Side-chain swaps in a minibinder against RutR

The target is RutR, a TetR-family transcriptional regulator of pyrimidine catabolism from Gammaproteobacteria.

Target sequence: MAERAGVSKTNLLYYYPSKEALYVAVLQQILAIWLAPLKAFREDISPLVAIREYIRLKLEVSRDHPQASKLFCLEMLQGAPLLMGELTGDLKALVDEKSAIVSGWIDRGKLAPVDPQHLIFMIWATTQHYADFATQVEAVTGATLQDAAFFEQTVDNVQRMIIEGIRVR

Starting binder sequence: MRIVRQWFEDDKEYVILYDDESGQYIKFIQRGNEVVMFVSDDEDDDGTELADPDMDEYQYLLLAGSLKELAKN

The predicted pose of the binder on its target:
Amino acid sequence: MAERAGVSKTNLLYYYPSKEALYVAVLQQILAIWLAPLKAFREDISPLVAIREYIRLKLEVSRDHPQASKLFCLEMLQGAPLLMGELTGDLKALVDEKSAIVSGWIDRGKLAPVDPQHLIFMIWATTQHYADFATQVEAVTGATLQDAAFFEQTVDNVQRMIIEGIRVR
Amino acid sequence: MRIVRQWFEDDKEYVILYDDESGQYIKFIQRGNEVVMFVSDDEDDDGTELADPDMDEYQYLLLAGSLKELAKN
């Protein structure tokens, strides 16, 4: 297209005309990765199995994408000036769908009564902490989720504490 | 998106990414907390600097880290 008469055509078509455009595109990809584990909630599996798996998947995202998690967190702390449409759209729709699944489990006596949105927020807050505040985690423990033993410890502890709060007794 | 090249020279990290969605290369150089980014349609060309004098240095650092993480598949 641009190689006429030996002249190189650089910068002819830039998909990202500015840093903000690239920043927004990256935030949208991060949101997709961040929401993907929640899509694993299904009506047809044991709620405790589903929630244990969800927690592990969220911690894997925190382990594998800590810089991305921090970037998303920074956007949220600023009031989501660039992502509000996604929060009120796709994120809200997915949370509503999965909250209905949790409500169904509670109604069938498979989970102890809990507000489904608060359960989801608790899982987000506890799992994302290890990425968003990895500096604090490392200062206190000497480790991050990059340490395989610490990762498995974290999964076990977060799963146990949340599951014990919601299992039927 | 995928990492095409990544290397260290002196105290700088150089990264060239290929973004399948745009068909373009994203290139950056990082020294500590300072990051300079470029976009090019050619792996060997320096391209155009993505300059935004109002963007926070920390946002740049996280953006570079996020791009590297997104490229790891």

All structures and binding outcomes here are predicted by computation, and none is measured in an experiment.

1. The swap D41F leaves computed binding about level with the starting design. Binder loop residue D41 only grazes target K9, N11 and L12, whereas phenylalanine rests against target L12 and L13, and binder I26 meets target L22. An aromatic ring is a reasonable partner for leucines, but the added contact brings no clear advantage, and the swap is dropped.

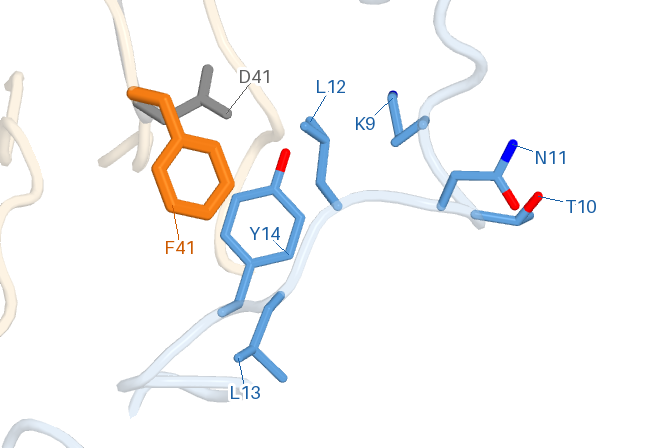
D41F beside target K9 through Y14, with the old side chain gray, the new one orange and the target's residues blue. Only one of the repeated predictions is pictured each time, with dashes for its possible hydrogen bonds; only those that persist from model to model count as bonds in the text.

2. With G65L, the modelled interface improves. Glycine in the binder's helix hardly reaches target Q67, while leucine lies against it. Elsewhere, binder Q59 gains a hydrogen bond and packing with target Y23, and binder L70 loses target V26. Leucine may help both by covering more surface and by favoring a helix more than glycine does. This mutant becomes the best design so far.

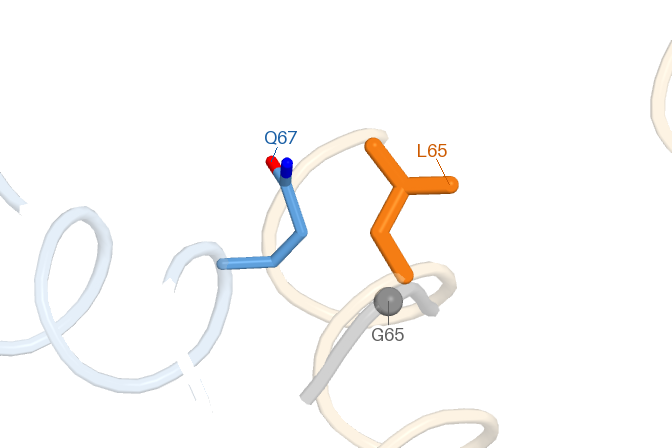
G65L beside target Q67.

3. L70T comes out behind the G65L design in the prediction. Binder helix residue L70 leans on target Q29, and threonine touches target I33 instead. Binder Y58 and Q59 reach target L74 and Q78, respectively, but packing is lost between binder E21 and target Y15 and between Q59 and target Y23. A short, polar, beta-branched residue probably suits this helical site less well, and leucine stays.

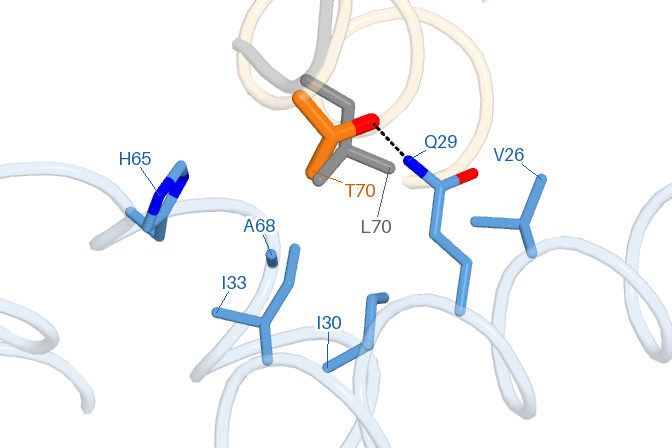
L70T among target V26, Q29, I30 and I33.

4. Computed binding goes down with S40A. Neither serine nor alanine at this binder strand position keeps a steady contact with the target, so direct contacts do not explain the result. Binder D52 now lies near the similarly charged target E20, a possible indirect cost. The swap is discarded.

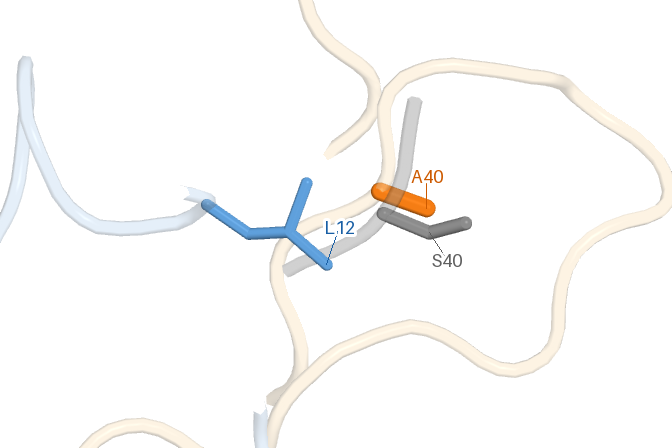
S40A with target L12.

5. The modelled interface deteriorates with L65S. Serine in the binder's helix still touches target Q67, and binder Y58 gains target L74, but binder Q59 loses its hydrogen bond and packing with target Y23. Those interactions arrived with leucine, which suggests that position 65 influences how the helix sits on the target. L65 is retained.

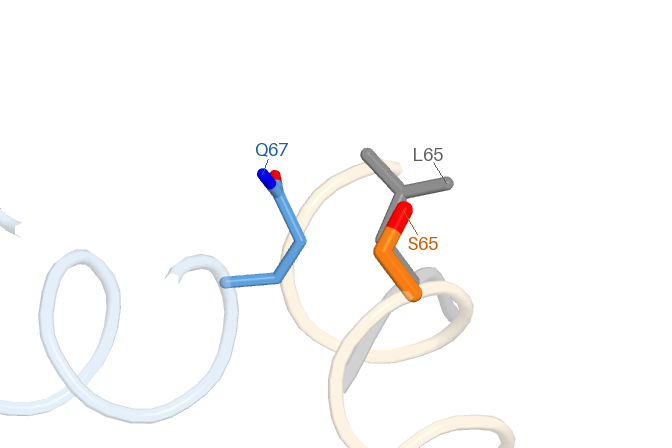
L65S beside target Q67.

6. The S22W mutant falls behind the best design so far in the prediction. Binder loop residue S22 lies against target Y15. Tryptophan keeps that contact and adds a hydrogen bond to Y15, but neighboring binder E21 stops packing against the same tyrosine. The bulky ring may gain its place at the expense of the loop's fit, and it is not kept.

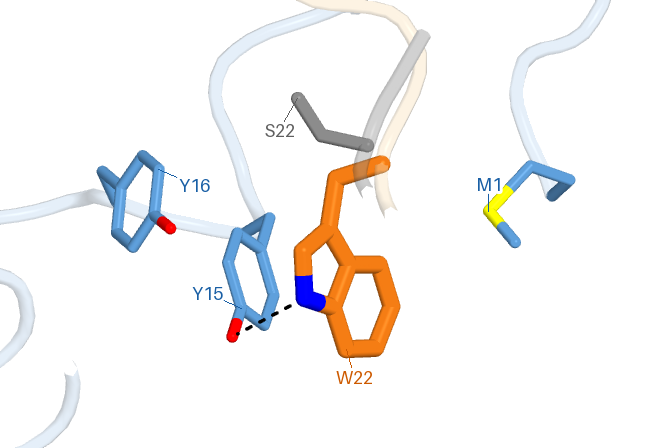
S22W near target M1, Y15 and Y16.

7. L50F lowers computed binding. Leucine in this binder loop touches target S18 and K19, and phenylalanine extends to target L22 as well. Binder S22 and L70 gain target Y16 and I30, respectively, while binder E21 loses its packing against target Y15. These changes are mostly gains and do not readily explain the decline. L50 stays.

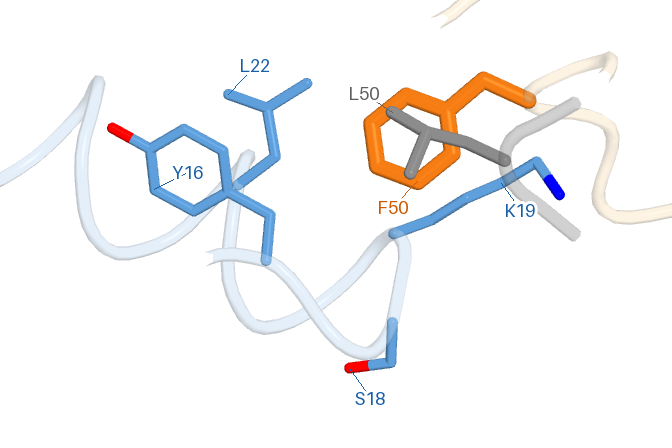
L50F near target Y16, S18, K19 and L22.

8. With N73D, the design comes out behind in the prediction. The binder's terminal asparagine both hydrogen-bonds to target H65 and nestles against it, while aspartate keeps only the hydrogen bond. Binder D52 also approaches target E20. Reduced packing and repulsion between these two acids could each contribute, and asparagine is retained.

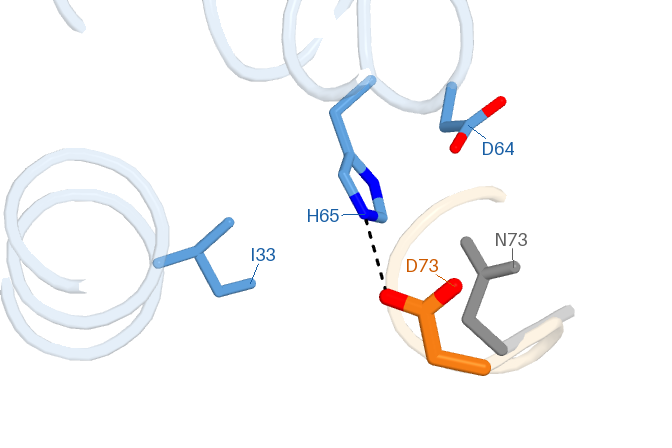
N73D near target I33, D64 and H65.

9. Y60E makes the modelled interface deteriorate. Binder helix residue Y60 lies along target K19, and glutamate preserves that contact while adding a salt bridge. Binder M37 also reaches K19. However, binder Q59 loses its hold on target Y23, and binder D52 nears target E20. The salt bridge, whose charges must shed water to pair, apparently fails to repay these costs and the loss of the ring. Y60 stays.

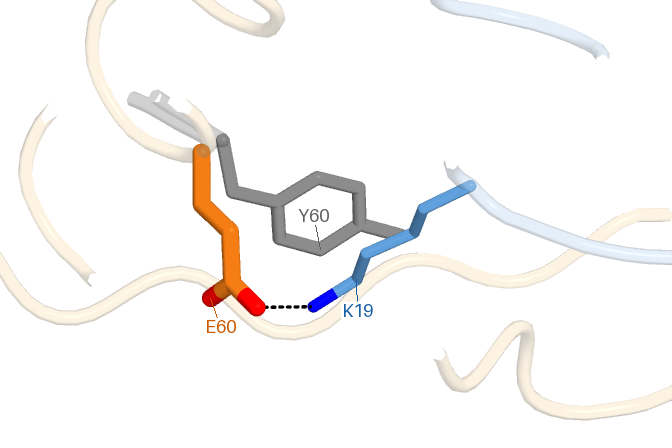
Y60E beside target K19.

10. Computed binding goes down sharply with L70E. Leucine's contact with target Q29 gives way to contact with target I33 and a hydrogen bond to target H65, and binder E21 no longer rests on target Y15. Placing a carboxylate beside nonpolar I33 is a plausible reason why the loss exceeds that with neutral threonine. The swap is rejected.

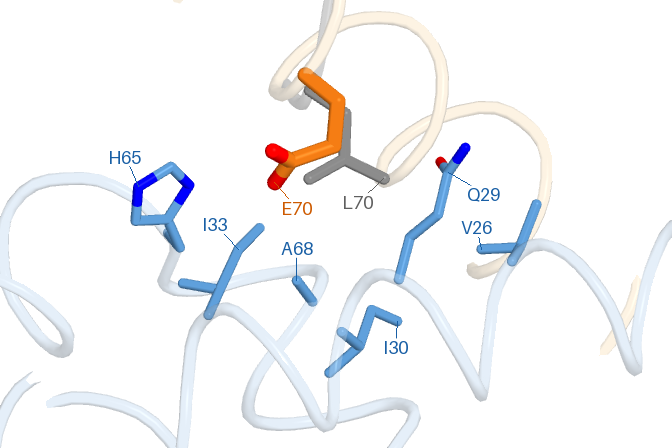
L70E among target Q29, I30, I33 and H65.

11. The E69L mutant comes out far behind in the prediction. Binder helix residue E69 fits against target H65, P66 and Q67 and hydrogen-bonds to the backbone of target Q67 and A68. With leucine, the binder cannot be placed reliably, so its new contacts are unknown. The glutamate probably caps exposed backbone NH groups at the start of a target helix, which a hydrocarbon cannot do. E69 is kept.

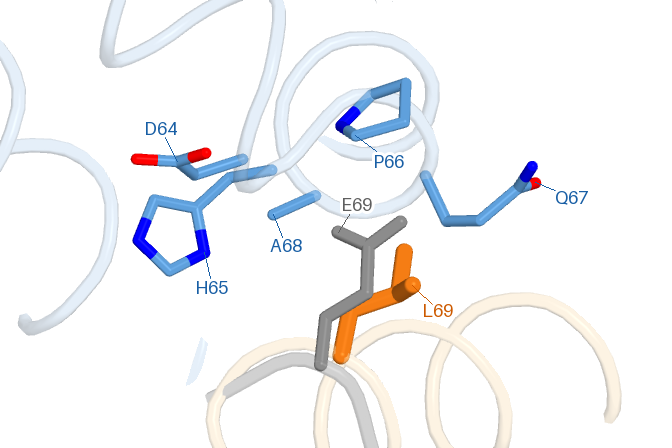
E69L laid onto the earlier design's pose, with target D64 through A68.

12. With E69R, the modelled interface deteriorates severely. Where glutamate engages target H65 through A68, the arginine mutant yields no trustworthy arrangement of the complex. Arginine is long and polar, but it is positively charged and donates hydrogen bonds, whereas backbone NH groups need an acceptor. That mismatch is a likely cause, and the swap is dropped.

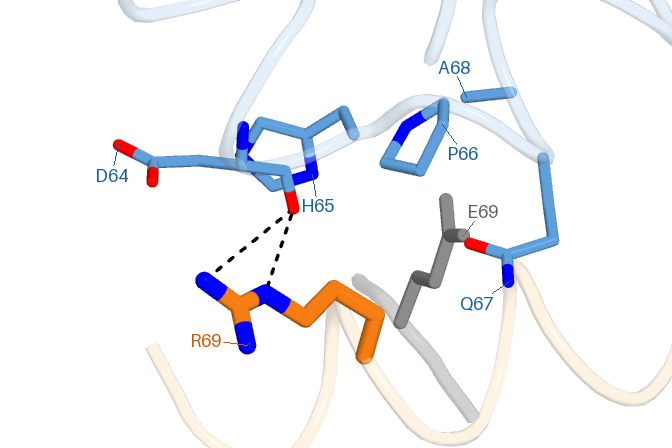
E69R with target D64 through A68.

13. Computed binding falls with L70Y. Like leucine, tyrosine touches target Q29, and it adds target V26, I33, H65 and A68, along with hydrogen bonds to the backbone of target V26 and I30. Farther away, binder Y58 gains target L74, but binder Q59 parts from target Y23 and binder E21 loses its packing with target Y15. Accommodating the large ring may disturb the fit elsewhere. Leucine remains.

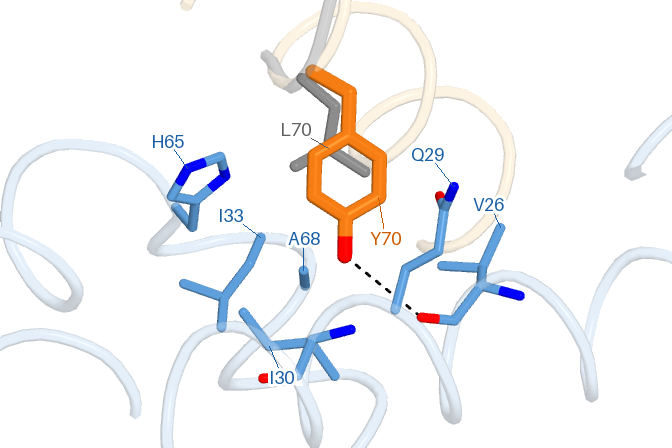
L70Y, with the old binder laid onto the new pose, among target V26, Q29, I30, I33, H65 and A68.

14. L65E ends up behind the best design so far in the prediction. Glutamate still meets target Q67, and binder Y58 gains target L74, but binder Q59 no longer packs against target Y23. As with serine, simply touching Q67 seems insufficient, and leucine's nonpolar bulk may seat the helix better. L65 is kept.

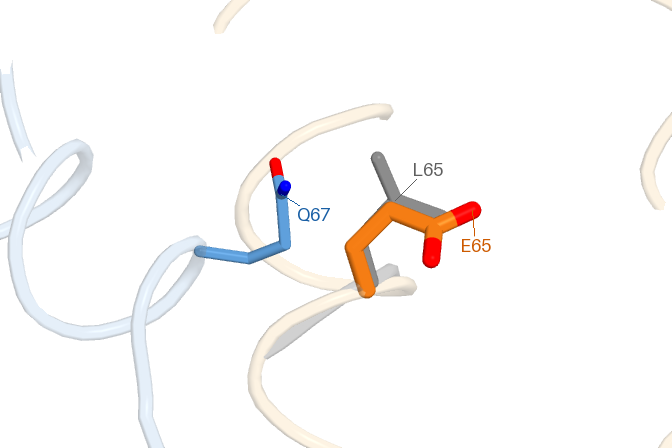
L65E beside target Q67.

15. The modelled interface deteriorates with E69S. Serine hydrogen-bonds to target H65 and the backbone of target D64, and binder L70 now touches H65. Gone are glutamate's packing and its bonds to the backbone of target Q67 and A68. Serine appears too short to reach them, though its substitute bonds may explain why it fares less badly than leucine or arginine. E69 stays.

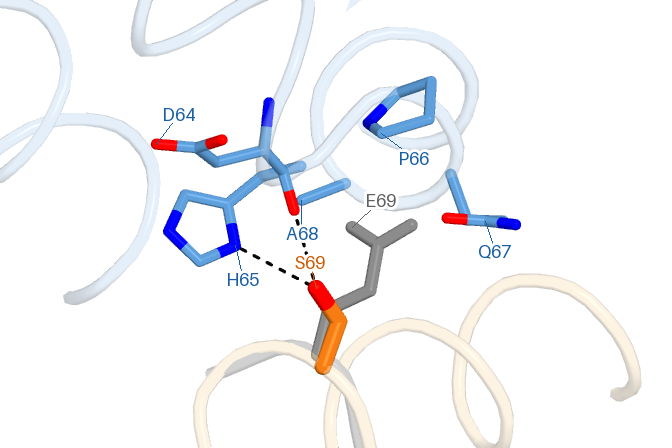
E69S with target D64 through A68.

16. Computed binding goes up with M55F. Methionine in this binder loop touches target K19 and Y23, and phenylalanine keeps both while adding target E20. Binder S22 gains target Y16, and binder Q24 hydrogen-bonds to target Y14 and the backbone of target L12, although binder Q59 loses its packing against Y23. The rigid ring probably fits the tyrosine and the carbon stems of K19 and E20 better than flexible methionine does. The swap is carried forward.

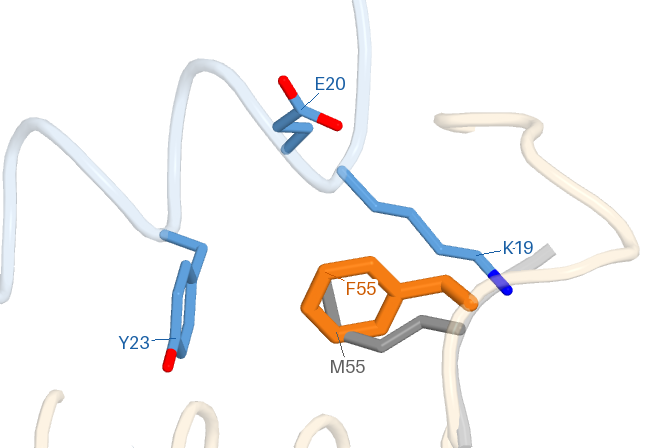
M55F near target K19, E20 and Y23.

The best design overall is G65L+M55F, which comes out far ahead of the start in the prediction and has a confidently modelled interface.

Final binder sequence: MRIVRQWFEDDKEYVILYDDESGQYIKFIQRGNEVVMFVSDDEDDDGTELADPDFDEYQYLLLALSLKELAKN

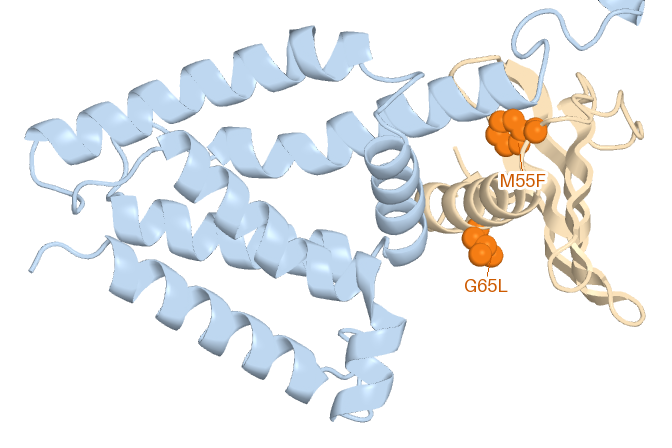
The whole final complex, with the target pale blue, the binder pale orange and the changed side chains L65 and F55 as orange spheres.

The predictions favor a binder whose helix combines nonpolar packing with hydrogen bonds to the target's backbone. Binder E69 is especially sensitive to change and appears to need a long, acidic side chain that reaches the backbone of target Q67 and A68. Leucine is the preferred residue among those tried at binder position 65, against target Q67, and at position 70, against target Q29. Around target K19, aromatic side chains are favored at binder positions 55 and 60.

Other contacts are modelled but untested by swaps. Binder S66 bonds to the same stretch of backbone as E69, binder L63 and L67 together cover target L22, Y23 and V26, and binder L62 meets target K70 and L71. Binder Q59 hydrogen-bonds to target Y23 and Q78, while binder D19 and Q24 hold target Y16 and Y14.

The predictions disfavor replacing binder E69, putting small polar residues at 65 or 70, and introducing acids at 60, 65, 73 and especially 70. They also disfavor alanine at 40 and the larger aromatics tried at 22, 50 and 70. A new hydrogen bond, salt bridge or patch of packing is best judged together with what the rest of the modelled interface gives up.